Design review of a minibinder against methylated-DNA--protein-cysteine methyltransferase

An arginine, long and positively charged, stands out on a helix at this site on methylated-DNA--protein-cysteine methyltransferase, a DNA repair protein.

Target sequence: MALHRTYYRTAIGLIEIRGTERGIEGVSFVEADEGPQETDLEEKDLEEKRPKGDGAGGEGQRDGEKALPACLQACVQQLDEYFQGARQSFSLALALQGTAFQRRVWEALAAIPFGETRSYREIAEAIGNPKAVRAVGGANHNNPVGIIVPCHRVIGSDGSLTGYGGGLWRKEWLLNHEKAGR

Starting binder, 65 residues: SPMTEKEKEKAKLVALFEKAEAAKGNPSEFKLVKEEIKDQIRIMKDDDKDDAIFKKMMAYVDSLQ

Predicted structure:
């Protein structure tokens, strides 16, 4: 029931992961729309999240061990694999709260394959409401679980990168990262 | 005569405000219905010529308790 938080440093900033034992509730960059290179990550959090090879066999593990829910540990590992180029899709329990409209949009986002993009209009059409382009933009912006629900894969019909909660430079980076990994 | 598309959209918005009133005793339901109202406003105001009115409508909904 208690909300847990953990952090994962990437090439484009520090990600905060939020969730409970029921699933991931949030994934977002905690730095503002700043350029690359943030240095306030605690390195011991990264060490604690890495596999240790023997499970928790070391006798000192109890003192330095962080007891994150399994879903948050999986989220860190899968995000690390994604950023290393080894993962193209996620298998994580999500605990998203939203309107029926928002959930329809987020489901349509999740169907966009790695390395592909869709326009806001294409998403509106996919959810059966082709007039709802502005509302799709709102739902896309309000996506609580960035990257895993791939709101960065939605772009303007003209290819423009409009609106991303983590900043347009991060959206561009993610799109280029995915193009390189096709 | 059959309702116009604008009349249907307006009727849906009215129904959502009634739903919000009924939900005031449940804070999590009330918050969710407020988001439903905002979604409907975005659908109805998918036209940049109405930005000032759109902003006023959104601020009104945010102010509801």
């Amino acid at each position: 029931m208690a909300l847990h938080r953990t952090y994962y440093r990437t090439a484009i900033g520090l990600i905060e992961i939020r969730g409970t034992e029921r699933g991931i509730e949030g994934v977002s960059f905690v730095e503002a729309d700043e350029g690359p290179q943030e240095t306030d990550l605690e390195e011991k959090d990264l060490e604690e999240k890495r596999p240790k090879g023997d499970g928790a066999g070391g006798e000192g593990q109890r003192d330095g061990e962080k007891a994150l829910p399994a879903c948050l540990q999986a989220c860190v590992q899968q995000l690390d694999e994604y950023f290393q180029g080894a993962r193209q899709s996620f298998s994580l329990a999500l605990a998203l709260q939203g309107t029926a409209f928002q959930r329809r949009v987020w489901e349509a986002l999740a169907a966009i394959p790695f390395g592909e993009t869709r326009s806001y209009r294409e998403i509106a059409e996919a959810i059966g409401n082709p007039k709802a382009v502005r509302a799709v933009g709102g739902a896309n912006h309000n996506n609580p679980v960035g990257i895993i629900v791939p709101c960065h894969r939605v772009i303007g019909s003209d290819g423009s990168l409009t609106g991303y909660g983590g900043g347009l430079w991060r959206k561009e980076w993610l799109l280029n990262h995915e193009k390189a990994g096709r | 005569s059959p309702m116009t598309e604008k009349e249907k959209e307006k009727a849906k918005l009215v129904a959502l405000f009634e739903k919000a009133e009924a939900a005031k005793g449940n804070p999590s339901e009330f918050k969710l219905v407020k988001e439903e109202i905002k979604d409907q406003i975005r659908i109805m105001k998918d036209d940049d010529k109405d930005d000032a009115i759109f902003k006023k409508m959104m601020a009104y909904v945010d102010s509801l308790q």

Every structure here is computed, and every effect comes from comparing predicted interfaces rather than from measurement. Each round makes one substitution in the baseline, the best binder so far. The starting binder has no reliable placement on the target, so its contacts cannot be assigned.

Round 1. Glu35→Gln removes a negative charge from the binder's second helix. With this substitution, the binder is predicted to grip the target worse. Its placement stays uncertain, leaving no contacts to explain the decline.

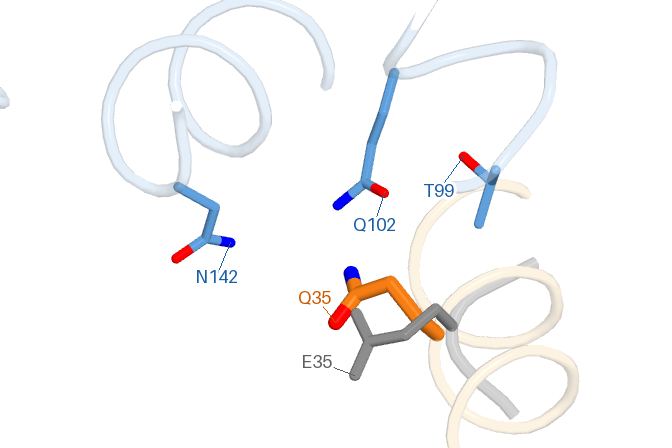
Glu35→Gln near target Thr99, Gln102 and Asn142, with the old side chain gray, the new one orange and target residues blue. The close-ups each come from a single predicted structure, whose polar contacts are dashed; a bond that most other predictions lack is treated as absent in the text.

Round 2. Asp39→Glu lengthens an acidic side chain on the same helix. Predicted binding is roughly preserved. The binder still has no settled position, and the baseline keeps Asp39.

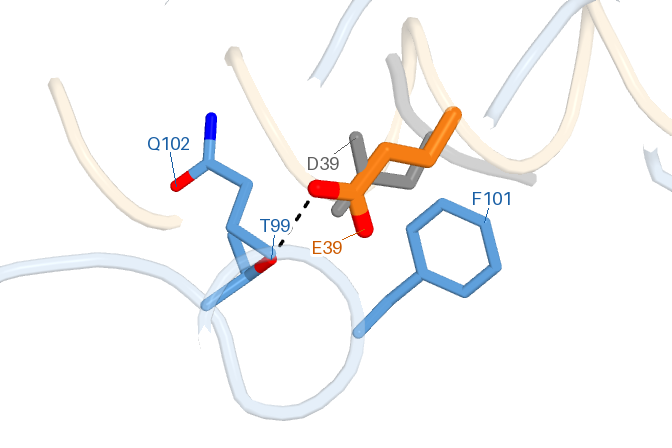
Asp39→Glu with target Thr99, Phe101 and Gln102.

Round 3. Asp47→Trp puts a large aromatic group in the loop after the binder's second helix. The expected effect is weaker binding. Neither version docks reliably, so the cause is unclear.

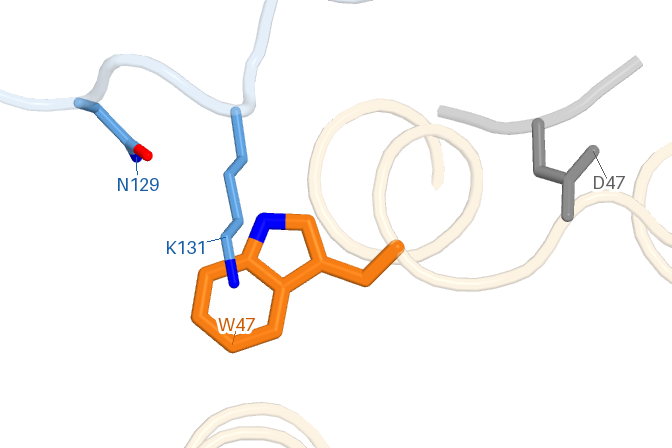
Asp47→Trp with target Asn129 and Lys131, the old binder overlaid on the new pose.

Round 4. Leu32→His exchanges a hydrophobic side chain on the second helix for a polar ring. The computed verdict is that binding worsens. Again, there is no dependable interface to interpret.

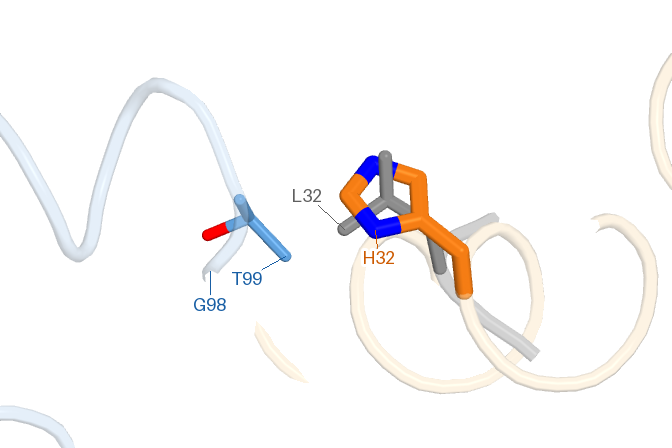
Leu32→His with target Gly98 and Thr99.

Round 5. Phe54→Tyr adds a hydroxyl to a ring on the binder's third helix. In this variant, interaction with the target is predicted to be essentially unaffected. Docking remains unresolved, and Phe54 stays.

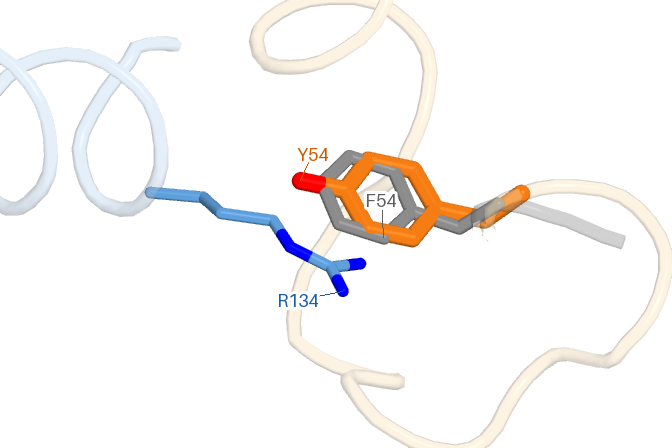
Phe54→Tyr with target Arg134.

Round 6. Asp47→Tyr replaces the loop aspartate with a phenol side chain. With tyrosine here, the modelled binder holds the target less well. Both aromatics fall short of aspartate, but with placement still doubtful, no contact accounts for it.

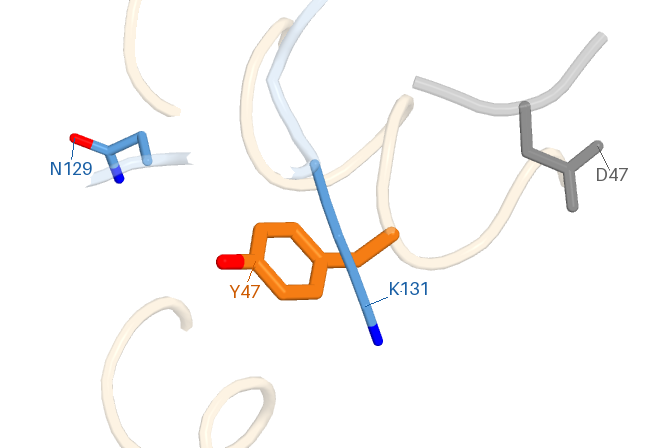
Asp47→Tyr with target Asn129 and Lys131, the old binder overlaid on the new pose.

Round 7. Asp48→Pro changes the next residue in the loop. Predicted binding is greatly improved, and this variant becomes the baseline. The binder now takes a definite position, although Pro48 only grazes target Arg134. Proline restricts the backbone, so it may help by shaping the loop; losing one charge from a run of aspartates could also contribute.

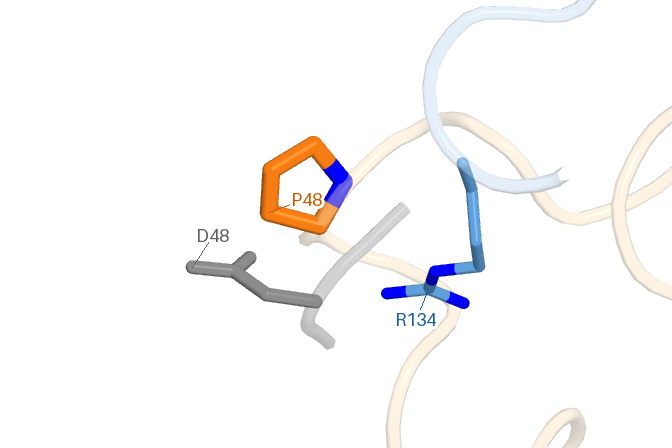
Asp48→Pro with target Arg134.

Round 8. Glu35→Gln, now alongside Pro48, replaces a glutamate that lightly brushes target Thr99 and Gln102. The expected effect is much weaker binding, and Glu35 stays. The binder loses its defined position, a larger change than such faint contacts explain.

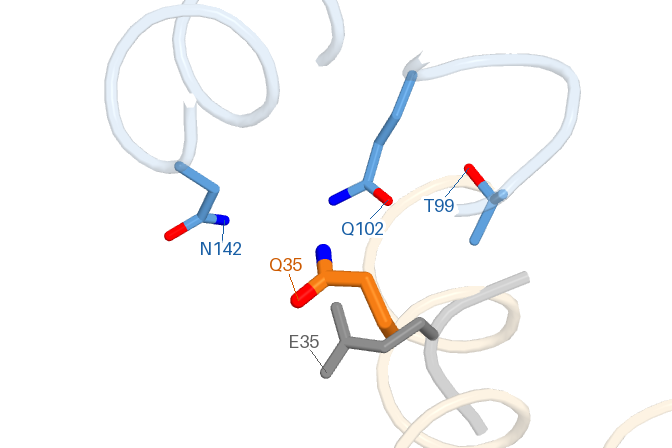
Glu35→Gln with target Thr99, Gln102 and Asn142.

Round 9. Glu36→Leu alters a second-helix residue that rests against target Thr99. The computed verdict is sharply worsened binding. The variant has no reliable placement, perhaps because branched, nonpolar leucine suits the surroundings of the threonine less well than flexible glutamate.

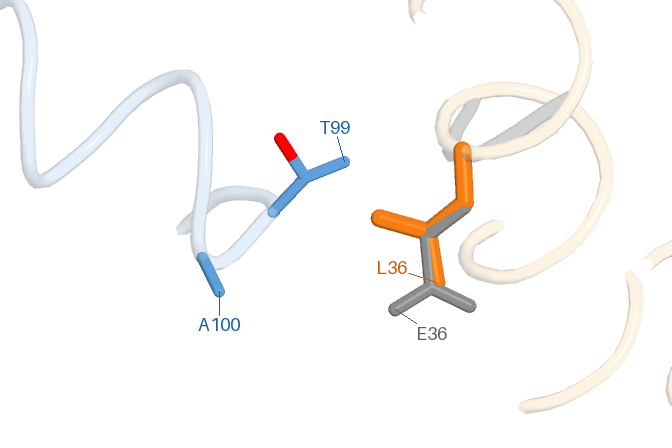
Glu36→Leu with target Thr99 and Ala100, the variant overlaid on the earlier pose.

Round 10. Glu5→Ala shortens a residue on the binder's first helix that makes no consistent target contact. In this variant, interaction is predicted to be strongly disfavoured. Docking becomes uncertain, for reasons the contacts do not reveal.

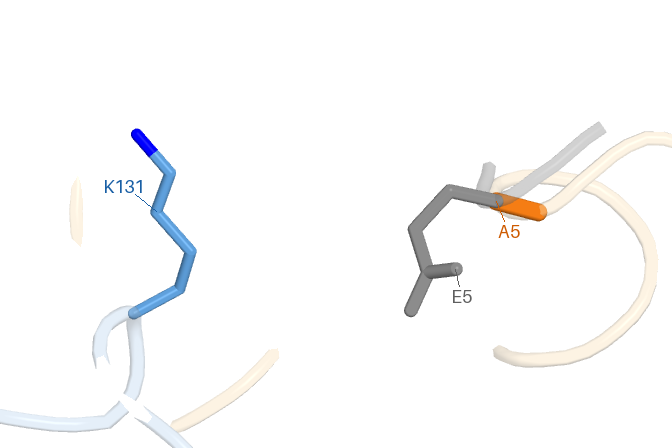
Glu5→Ala with target Lys131.

Round 11. Arg42→Ala trims a second-helix side chain lying against target Arg134, Ala135 and Gly138. With alanine, the binder is predicted to grip better, and the substitution joins Pro48 in the baseline. Ala42 still meets Arg134 and Ala135 but no longer reaches Gly138. A methyl group plausibly fits more easily here, and it avoids setting a positive charge beside the target's arginine.

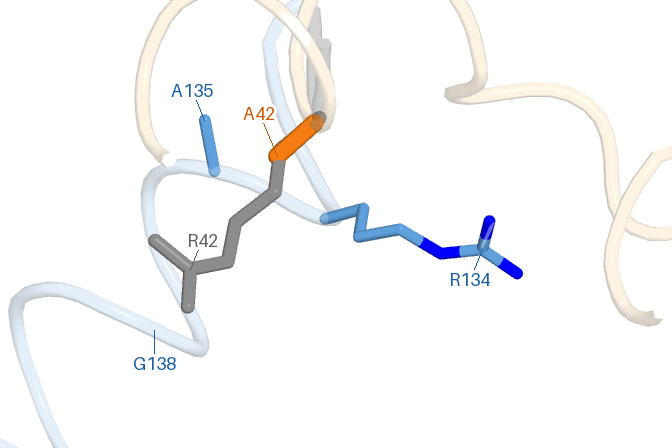
Arg42→Ala with target Arg134, Ala135 and Gly138.

Round 12. Ile43→Thr puts a smaller, polar residue where the second helix presses on target Phe101. Modelled binding is severely impaired. No clear docking position survives, which suggests that the phenyl ring needs the hydrophobic cover isoleucine provides.

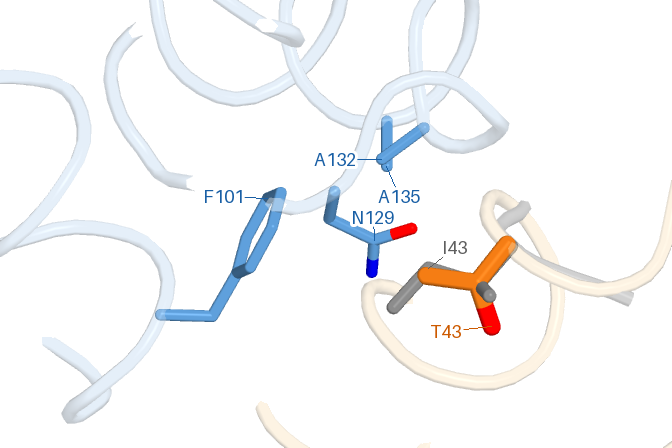
Ile43→Thr with target Phe101, Asn129, Ala132 and Ala135, the variant overlaid on the earlier pose.

Round 13. Glu35→Ser shortens a side chain that, in the current baseline, hydrogen-bonds to target Gln102. Binding is expected to be neither stronger nor weaker, and the baseline stands. Ser35 just skims target Thr99, so the lost hydrogen bond appears to bring little net benefit.

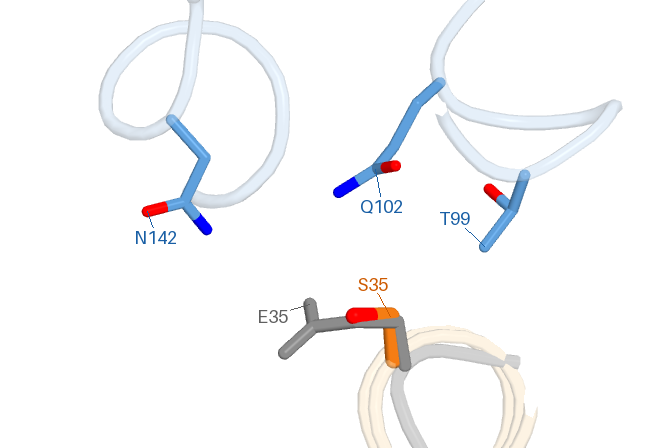
Glu35→Ser with target Thr99, Gln102 and Asn142.

Round 14. Glu35→Gln, this time with both Pro48 and Ala42 present, turns the acid bonded to target Gln102 into an amide. The computed verdict is improved binding, and Gln35 is carried forward. It lies against target Thr99 and Gln102, possibly offering reach that serine lacks without the cost of partly burying a charge. Since the same substitution does harm in rounds 1 and 8, any such advantage seems to depend on the interface formed with Ala42.

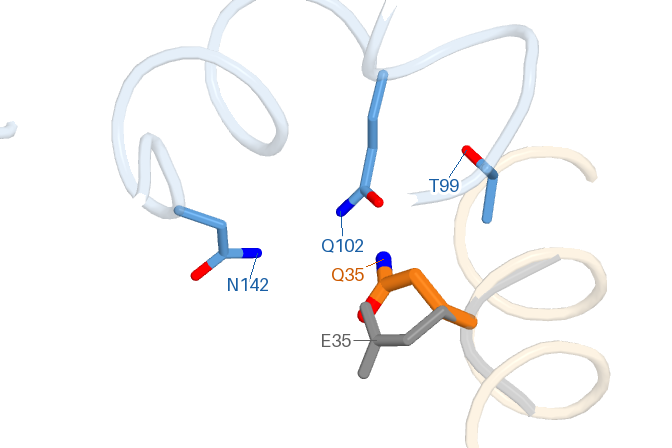
Glu35→Gln with target Thr99, Gln102 and Asn142.

Round 15. Ala42→Tyr places an aromatic ring where a methyl group meets target Arg134 and Ala135. In this variant, interaction is predicted to be heavily disfavoured. The binder no longer settles in one place. As alanine also outranks arginine, limited room is the likely reason.

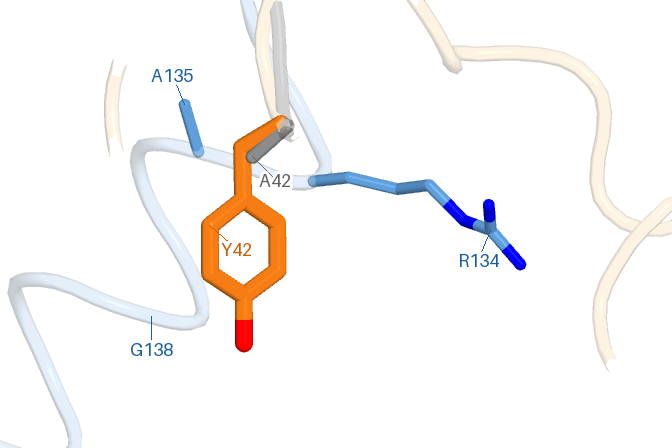
Ala42→Tyr with target Arg134, Ala135 and Gly138.

Round 16. Asp46→Leu replaces a loop residue that contacts target Lys131 and Val133 and hydrogen-bonds to the backbone of Val133 and Arg134. With leucine, the predicted grip is far worse. Placement becomes unreliable. Aspartate probably caps the exposed backbone NH groups at the start of the target helix, which a hydrocarbon side chain cannot do.

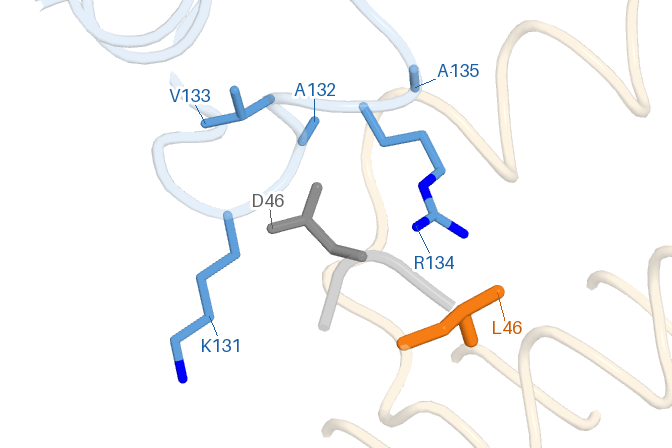
Asp46→Leu with target Lys131 through Ala135, the variant overlaid on the earlier pose.

Round 17. Asp39→Glu extends a residue that now hydrogen-bonds to target Thr99 and leans on Phe101. Modelled binding is impaired. Glu39 keeps both contacts and adds packing against Thr99, but binder Ile43 shifts from target Phe101 to Ala132. The extra length may disturb that neighbouring hydrophobic contact, a cost that would not show in round 2 without a settled interface.

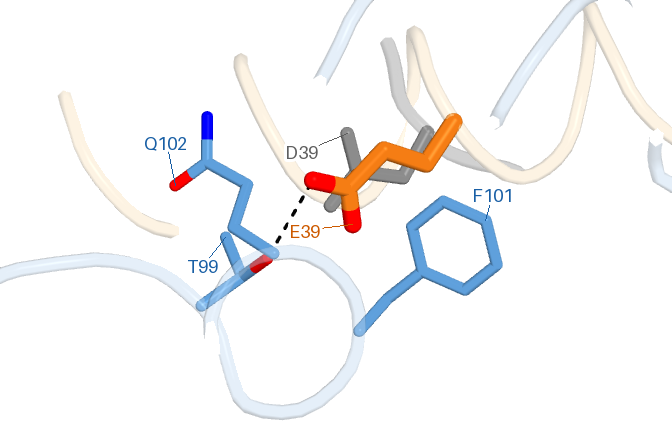
Asp39→Glu with target Thr99, Phe101 and Gln102.

Round 18. Met58→Gln makes a third-helix position more polar; the methionine has no persistent contact with the target. The expected effect is little change in binding. Gln58 does not engage the target either, which fits the result, and the baseline keeps Met58.

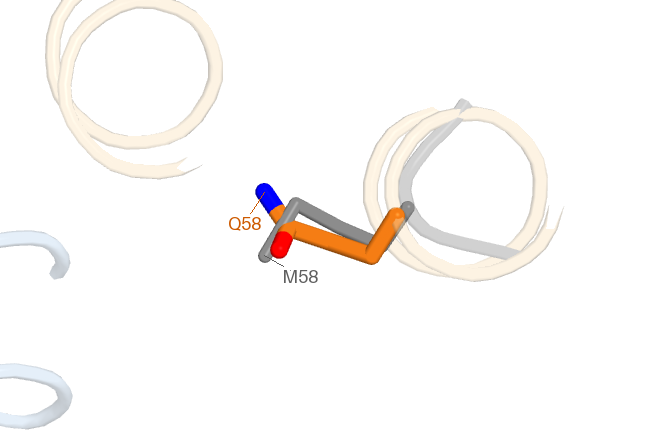
Met58→Gln, with no target residue close enough to draw.

The best design combines Glu35→Gln, Arg42→Ala and Asp48→Pro. It has a well-defined modelled interface and is predicted to bind far better than the start.

Final sequence: SPMTEKEKEKAKLVALFEKAEAAKGNPSEFKLVKQEIKDQIAIMKDDPKDDAIFKKMMAYVDSLQ

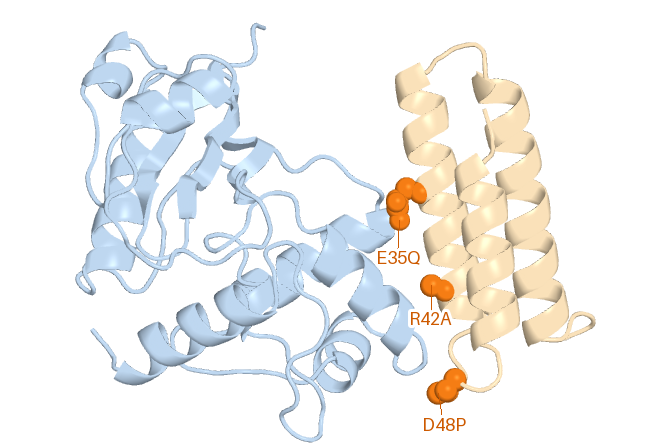
The final complex, with the target pale blue, the binder pale orange and side chains that differ from the start as orange spheres.

The predictions favour a binder whose second helix lies along target Gly98 to Gln102 and reaches Arg134 and Ala135. On that helix, Leu32 covers target Gly98 and Thr99, and Glu36 also rests on Thr99. Position 39 does best with a short acid that bonds to Thr99, position 42 with a small neutral side chain, and position 43 with a hydrophobic one against target Phe101. Glutamine is favoured at 35 only once Ala42 has joined Pro48.

Around target Arg134, the predictions favour proline at binder position 48 and an aspartate at 46 to accept backbone hydrogen bonds. The binder also engages this arginine through a hydrogen bond from the Lys45 backbone, a salt bridge from Asp51 and packing from Phe54, though their separate contributions to the final interface are untested.

The changes to avoid, on these predictions, are bulk at 42, threonine at 43, extra length at 39 and leucine at 36 or 46. Histidine at 32, aromatics at 47 and alanine at 5 also fare poorly where tried, without a clear structural explanation.